# Nanobody mutations against a Bacteroidota dehydratase

The target was 3-hydroxyacyl-[acyl-carrier-protein] dehydratase from Bacteroidota.

Target sequence: MLIPHFYSVKEFNFTDNQLKSIIELNPEHDVFKGHFPNNPVTPGVCMLQILKELTEQATNTNLFIKECSNVKFMALINPEVNPILEITIDINPLEENFKIKASASFNETVALKVNALLTQQL

Starting nanobody, numbered sequentially rather than by an antibody scheme: QVQLVESGGGLVQAGGSLRLSCVVSGSITSGTVLGWYRQAPGKQRELVAAILYYGAKIYVDSVKGRFTISKDNAKKTVYLQMNSLKPEDTADYFCNLLNLADGGKSVWGQGTQVTVSS

A model of the two together, with the target as the first chain:
Amino acid sequence: MLIPHFYSVKEFNFTDNQLKSIIELNPEHDVFKGHFPNNPVTPGVCMLQILKELTEQATNTNLFIKECSNVKFMALINPEVNPILEITIDINPLEENFKIKASASFNETVALKVNALLTQQL
Amino acid sequence: QVQLVESGGGLVQAGGSLRLSCVVSGSITSGTVLGWYRQAPGKQRELVAAILYYGAKIYVDSVKGRFTISKDNAKKTVYLQMNSLKPEDTADYFCNLLNLADGGKSVWGQGTQVTVSS
């Protein structure tokens, strides 16, 4: 993982081109000191990085986010209050690439939805 | 030390355009994500657009098709071209540098105000 100790994977289940995973954010991570002092909010870019890394693990492939479509941040993720995230990623092969449709949730609140194209080549 | 200085904000009528600039001083290392965020009064700061360290561009749905993020590596400058501006785009706009390879550390500029009048 590119940002060490930022999150840990608690459950990982990839079947029928769908990943369901549970992750735990580290609320003590230095990322949250700059985003934002005394008000930790998980950066949207870091969430995208997590989704890419989970997809890489599910497909056993090194990937790059080539483009994102329909990026919606629907609720703030405070890692001190809601460190446990439920992640769902529909991973659809497209030639040598993958189209993904991902969501992240806590306590049945959907916080993030992303459609993206992930590629093996830049 | 890395410093970010934004410019280009101002007052503009709805439907108008502005171009924001963010000059980066200091060294930019690999793994760096450059982005624009905005904060309306009484609201939390939110992502608007970002350039990933390998060049891919990301836009939130509310600005996609209207805003374009770009960079000039020779000038160490990140731009946000904002077209078809709406009153809802009124906010302080902040440049951000996020180093994914260095523990996810962030650097922020002081911001530049954009006001879109109806």

All structures and binding changes described here are computational predictions, not experimental observations.

1. The first step changed the binder's Val33 to Tyr in CDR1, where the valine had rested against Val45 in a target helix. The modelled interaction got stronger, and the mutant became the incumbent. Tyr33 kept the Val45 contact and added a hydrogen bond to the target's Gln49. The binder's framework Tyr37 also engaged target His35 and Phe36, although some contacts of binder Gln44 and Tyr54 were lost. Tyrosine probably suited the site because its ring could cover a nonpolar side chain while its hydroxyl reached a polar one on the same helix.

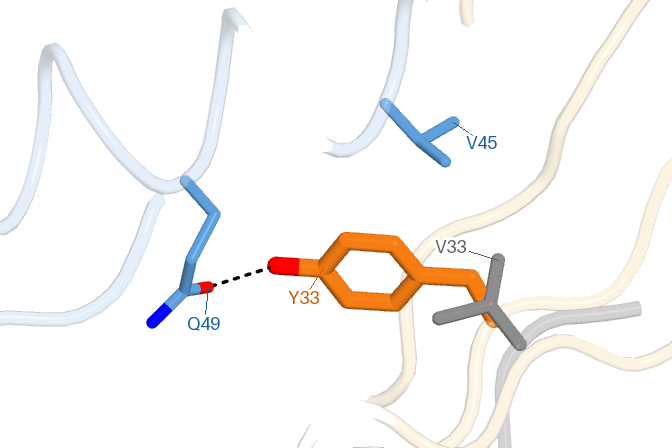
Val33 to Tyr beside target Val45 and Gln49, with the old side chain in gray, the new one in orange and target residues in blue. Here and below, any dashes link polar atoms that lie close in one sampled model; only those that persist from model to model count as bonds in the text.

2. In CDR2, the mutation Tyr54 to Asp replaced a ring that lay against the target's Phe64 and hydrogen-bonded to its Gln121. The calculation favored the change, and it was carried forward. Asp54 formed a salt bridge with target Lys52, packed against Phe64 and Ile65, and hydrogen-bonded to the Ile65 backbone. Nearby, the binder's Leu52 gained contact with target Val45 and Leu48, while a few contacts farther along the target strand disappeared. A short acidic side chain seems to have fitted well between a positive charge and an exposed strand backbone.

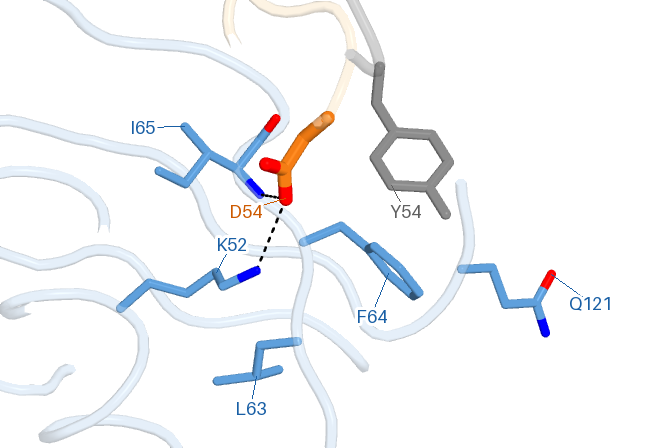
Tyr54 to Asp, with target Lys52, Leu63, Phe64, Ile65 and Gln121.

3. The neighboring CDR2 residue, which touched the target's Leu2, was changed from Tyr53 to Phe. The modelled interaction got weaker, so the incumbent stayed. Phe53 no longer lay against Leu2 and only grazed target Lys52. Removing the hydroxyl may have let the ring shift, but such sparse contacts offered no firm explanation.

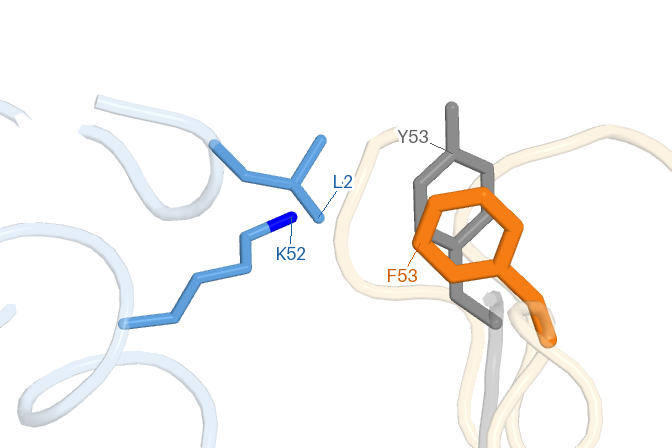
Tyr53 to Phe, with target Leu2 and Lys52.

4. The binder's Leu52, in CDR2, sat on a nonpolar patch formed by target Val45, Leu48 and Ile65. With the mutation Leu52 to Trp, the modelled interface deteriorated sharply, and the change was discarded. The indole touched the same patch and reached Gln49 as well, but the binder's Tyr37 lost its hold on target His35 and Phe36. The larger side chain probably altered how the whole nanobody sat, so that a local gain in contact was paid for elsewhere.

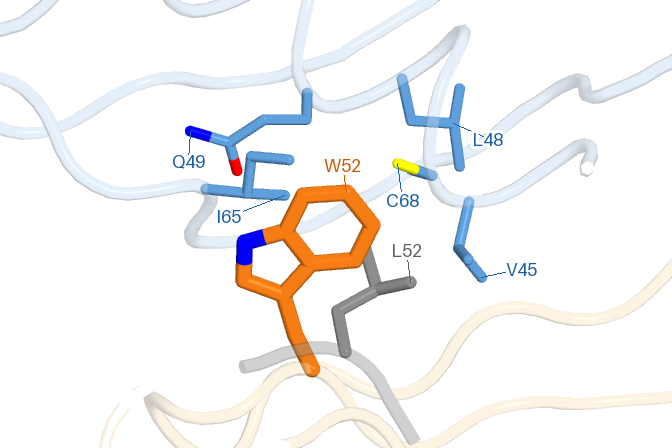
Leu52 to Trp, with target Val45, Leu48, Gln49, Ile65 and Cys68.

5. This step took Gly104 to Leu in CDR3, where the glycine had only skirted the target's Asp30 and Val31. It was strongly disfavored by the calculation and was not kept. Leu104 did find partners in target Ile3, Phe6, His29 and Val31, while the binder's Ser106 came away from target Gly34. Glycine allows backbone angles that are costly for other residues, and the loop may have needed that freedom, or the empty space, more than it needed extra packing.

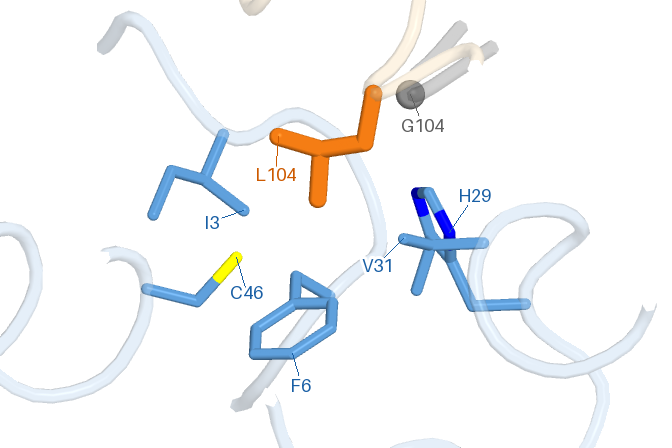
Gly104 to Leu, with target Ile3, Phe6, His29, Val31 and Cys46.

6. Back in CDR1, the mutation Tyr33 to Leu removed the ring that covered target Val45 and the hydroxyl that bonded to Gln49. The modelled interaction became much weaker, and the incumbent kept its tyrosine. The mutant could not be placed reliably on the target, so its contacts could not be interpreted. On chemical grounds, leucine could supply nonpolar surface but had no means of replacing the hydrogen bond.

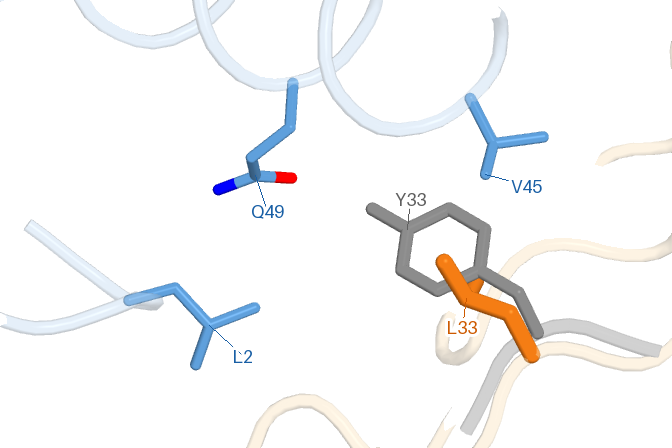
Tyr33 to Leu, with target Leu2, Val45 and Gln49.

7. The binder's Asp54 paired with target Lys52, leaned on Phe64 and Ile65, and bonded to the Ile65 backbone. Changing Asp54 to Gly was disfavored by the calculation, and the aspartate was retained. Glycine made only glancing contact with Phe64, and binder Ser106 again left target Gly34. This suggested that the benefit in step 2 came from the aspartate's own interactions and not merely from removing a bulky tyrosine.

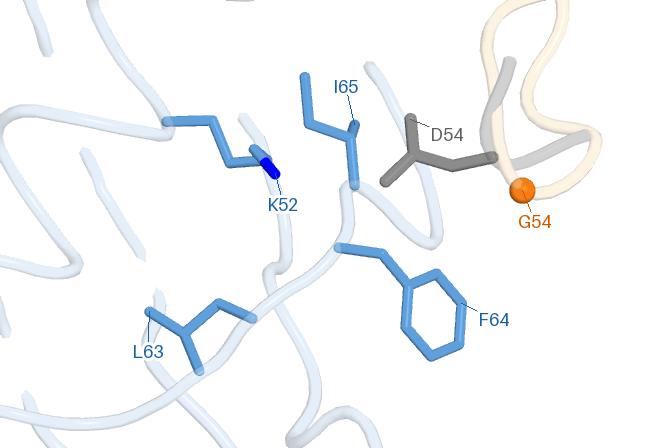
Asp54 to Gly, with target Lys52, Leu63, Phe64 and Ile65.

8. In CDR3, Leu100 to Arg altered a side chain nestled against the target's Leu2, Ile3 and Gln49. The modelled interface deteriorated severely, leaving the incumbent in place. No trustworthy binding arrangement emerged for this mutant. A plausible reason was that the largely nonpolar surface near the target's N-terminus offered no acidic partner to offset the cost of burying a positive charge.

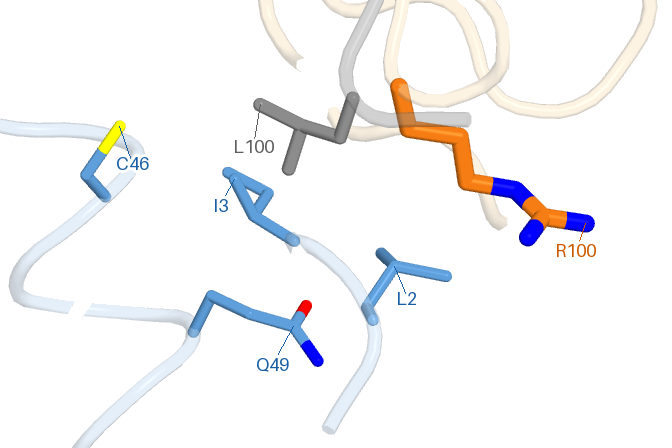
Leu100 to Arg, with target Leu2, Ile3, Cys46 and Gln49.

9. Next came Tyr33 to Trp, at the CDR1 position that touched target Val45 and hydrogen-bonded to Gln49. The calculation disfavored it heavily, and it was dropped. Trp33 spread over Val45, Cys46 and Gln49 but made no hydrogen bond to the glutamine. Since valine, leucine and tryptophan all fared worse than tyrosine, the site appeared to reward a well-placed hydroxyl more than size or aromatic character alone.

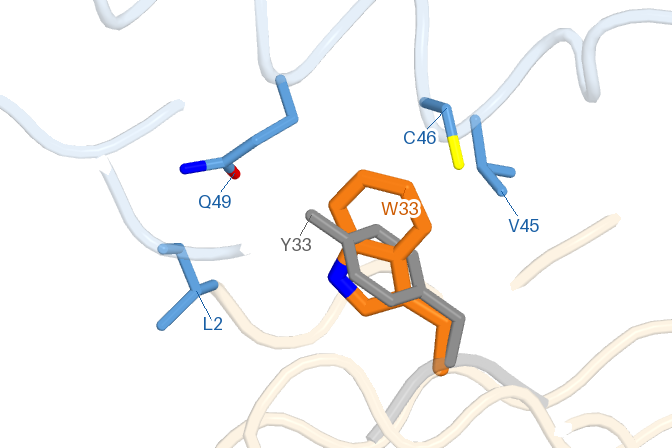
Tyr33 to Trp, with target Leu2, Val45, Cys46 and Gln49.

10. The CDR3 residue Ser106 lay against Gly34 in a target helix. On mutation of Ser106 to Val, the modelled interface improved, and this design became the incumbent. Val106 kept the Gly34 contact and extended to target Val31. Within the same loop, Leu98 gained target Cys46 and Leu100 gave up Ile3. Glycine leaves a shallow spot on a helix face, and a compact nonpolar side chain probably covered this spot and the adjacent valine better than serine could.

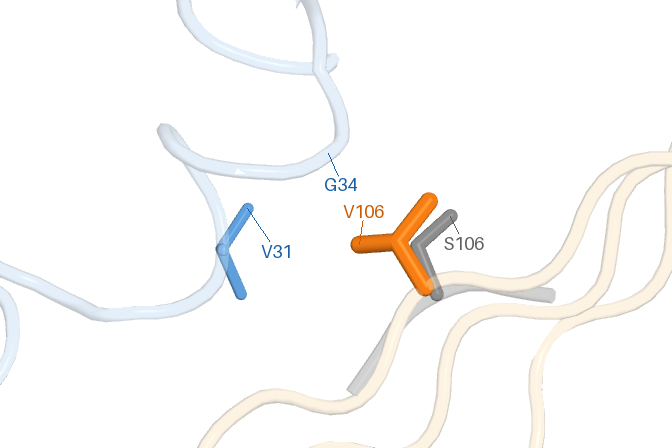
Ser106 to Val, with target Val31 and Gly34.

11. At the end of CDR2, Tyr59 to Pro replaced a residue that scarcely reached the target's Val71. The modelled interaction weakened, and the mutation was not adopted. Pro59 touched target Cys68, and binder Asp61 made a backbone hydrogen bond with Val71. However, binder Leu52 slipped off target Val45 and Leu48, and Asp54 lost its salt bridge. Proline restricts the backbone and lacks an amide hydrogen, so it may have distorted the segment that presented these side chains.

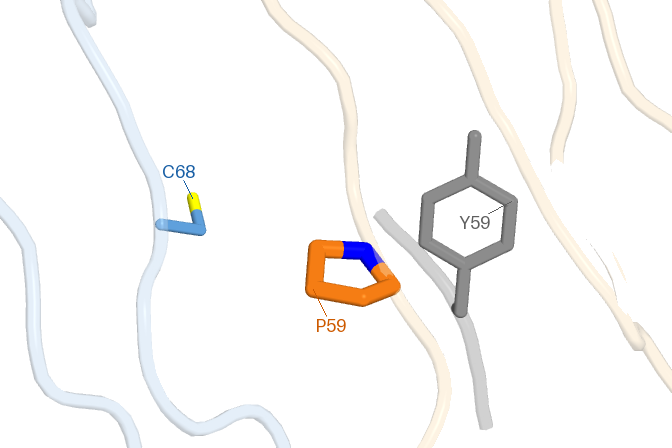
Tyr59 to Pro, with target Cys68.

12. The binder's Leu52, still seated on target Val45, Leu48 and Ile65, underwent the mutation Leu52 to Ile. The calculation disfavored the isomer, and leucine stayed. Ile52 held on to Leu48 and Ile65 but missed Val45, while binder Asp54 lost its salt bridge, its Phe64 contact and its backbone hydrogen bond. Branching closer to the main chain probably changed the seating of CDR2. Together with step 4, this pointed to a site sensitive to shape as well as size.

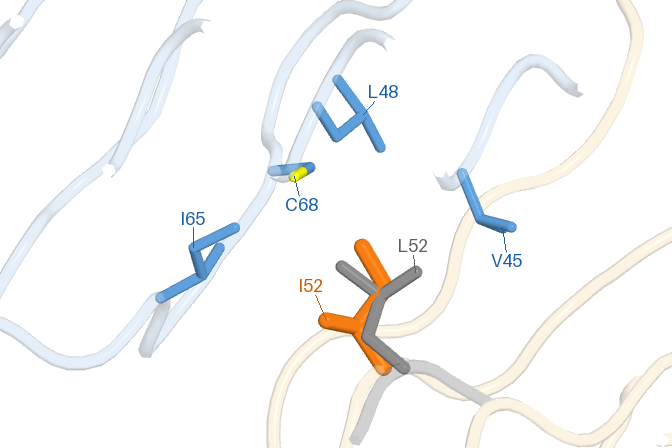
Leu52 to Ile, with target Val45, Leu48, Ile65 and Cys68.

13. The mutation Ala56 to Asp put a charge on a small CDR2 residue that abutted the target's Ile65. A much weaker modelled interaction resulted, and the incumbent was unchanged. Asp56 still touched Ile65 but found no charged partner. Binder Asp54 parted from target Lys52 and the Ile65 contact, and binder Leu52 left target Leu48. The new carboxylate may have been poorly solvated against the isoleucine, or repelled by the binder's Asp54 or the target's Glu67.

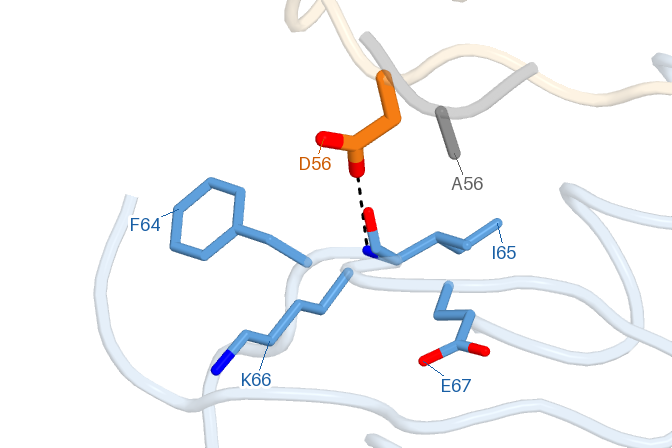
Ala56 to Asp, with target Phe64, Ile65, Lys66 and Glu67.

14. Tyr33 to Leu was tried again, now with Val106 in the binder and with the tyrosine still engaging target Val45 and Gln49. Once more the modelled interface deteriorated greatly, and the mutation was rejected. This time the contacts could be read: Leu33 touched Val45 but made no bond to Gln49. Binder Tyr37, Leu52 and Asp54 also lost contacts, including the salt bridge, which suggested that Tyr33 helped to position its neighbors.

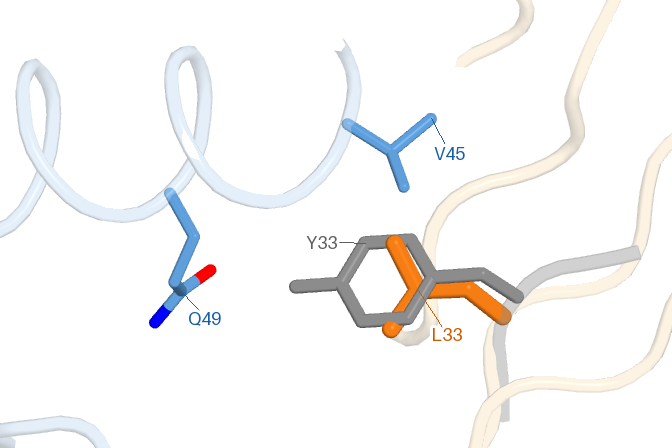
Tyr33 to Leu in the Val106 background, with target Val45 and Gln49.

15. In CDR3, Leu98 to Trp enlarged a side chain that fitted against the target's Pro43 and Cys46. The calculation strongly disfavored the mutant, which was set aside. Trp98 kept Pro43 but exchanged Cys46 for Val31 and His35. The binder's Val106 lost target Val31, and the distant Asp54 salt bridge broke. The indole was probably too large for the space, displacing a neighbor and shifting the nanobody.

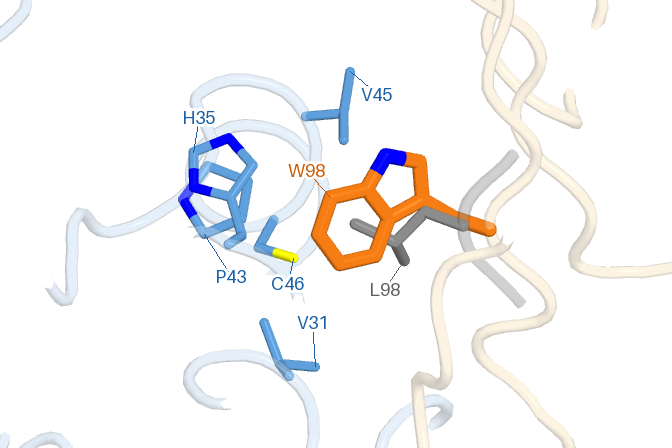
Leu98 to Trp, with target Val31, His35, Pro43, Val45 and Cys46.

16. The mutation Leu98 to Gly stripped away the same side chain that met target Pro43 and Cys46. The modelled interaction got far weaker, and leucine was kept. The model gave no dependable placement for this binder. Glycine would be expected to leave a cavity and loosen CDR3, so the two mutations at this position implied a preference for a nonpolar residue of intermediate size.

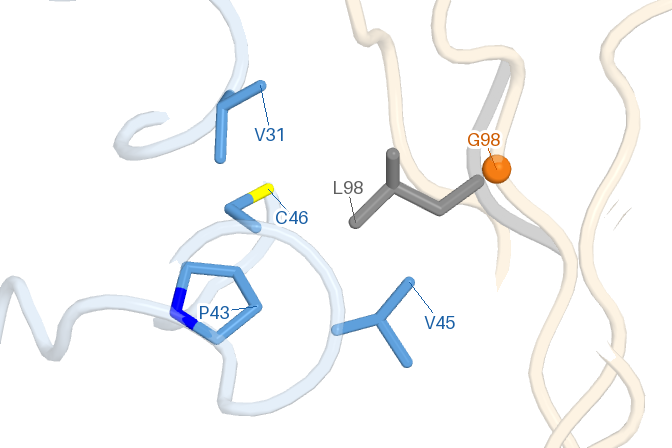
Leu98 to Gly, with target Val31, Pro43, Val45 and Cys46.

17. Tyr53 to Phe was revisited in the current incumbent, where this CDR2 tyrosine only brushed the target's Gln49 and Lys52. The modelled interaction was essentially unchanged, and the incumbent stood. Phe53 had no persistent contact with the target. The difference from step 3 may reflect the starting point, since the tyrosine then had a Leu2 contact to lose and now had little.

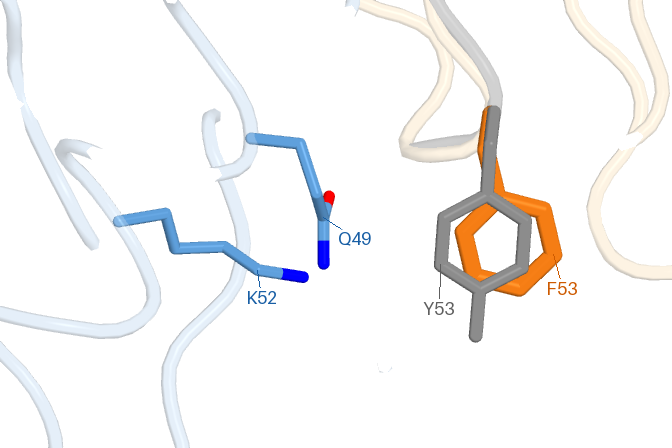
Tyr53 to Phe in the Val106 background, with target Gln49 and Lys52.

18. The mutation Ile58 to Leu reshaped a CDR2 side chain that lay on the target's Leu48 and Cys68. The calculation showed no clear preference, so isoleucine remained. Leu58 kept Leu48 and traded Cys68 for Val71 and Phe73. This nonpolar stretch was apparently broad enough to offer either isomer comparable packing.

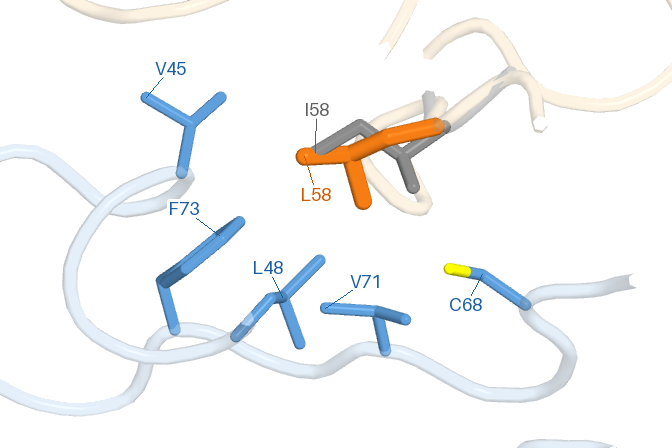
Ile58 to Leu, with target Val45, Leu48, Cys68, Val71 and Phe73.

The best design overall was the incumbent from step 10, carrying Val33 to Tyr, Tyr54 to Asp and Ser106 to Val. Its modelled interaction was far stronger than that of the starting nanobody, and its interface was predicted with confidence.

Final sequence: QVQLVESGGGLVQAGGSLRLSCVVSGSITSGTYLGWYRQAPGKQRELVAAILYDGAKIYVDSVKGRFTISKDNAKKTVYLQMNSLKPEDTADYFCNLLNLADGGKVVWGQGTQVTVSS

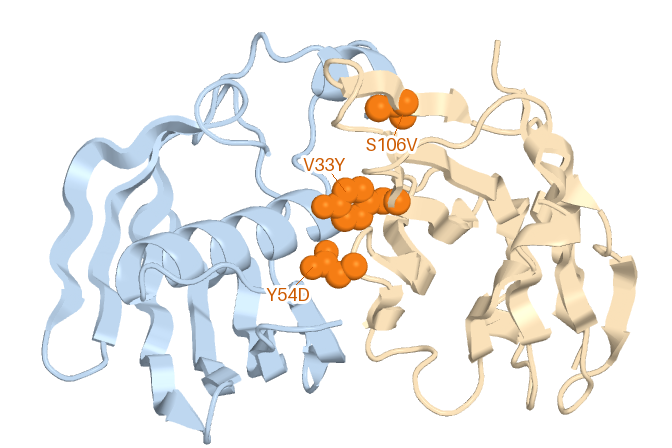
The whole final complex, with the target in pale blue, the binder in pale orange and the side chains that differ from the start as orange spheres.

For this target, the predictions favored closely fitted nonpolar side chains supported by precisely placed polar groups. The binder's Tyr33 covered target Val45 while bonding to Gln49, and its Asp54 linked target Lys52 with the Ile65 backbone. Leucine was preferred at binder position 52, over target Val45, Leu48 and Ile65; at position 98, against Pro43 and Cys46; and at position 100, against Leu2 and Cys46. A compact valine at binder position 106 suited target Val31 and Gly34, while position 58 accepted either isoleucine or leucine.

The nanobody framework also carried part of the modelled interface, although none of it was tested by mutation. Binder Tyr37, Arg45 and Trp108 gathered around the target's Gly34 to Phe36 segment, and binder Leu47 and Val60 met target Phe73. Binder Gln44 bonded to target Asn39, and binder Asp61 paired with target Lys72.

The predictions argued against tryptophan at binder positions 33, 52 and 98, against removing the side chain at 54 or 98, and against aspartate at 56 or arginine at 100, where nonpolar surface faced the binder. They also favored keeping glycine at 104 and avoiding proline at 59. Extra contact at a mutated residue was a poor guide by itself, and the calculation generally preferred designs that kept the Gln49 hydrogen bond, the Lys52 salt bridge and the surrounding packing on the target intact together.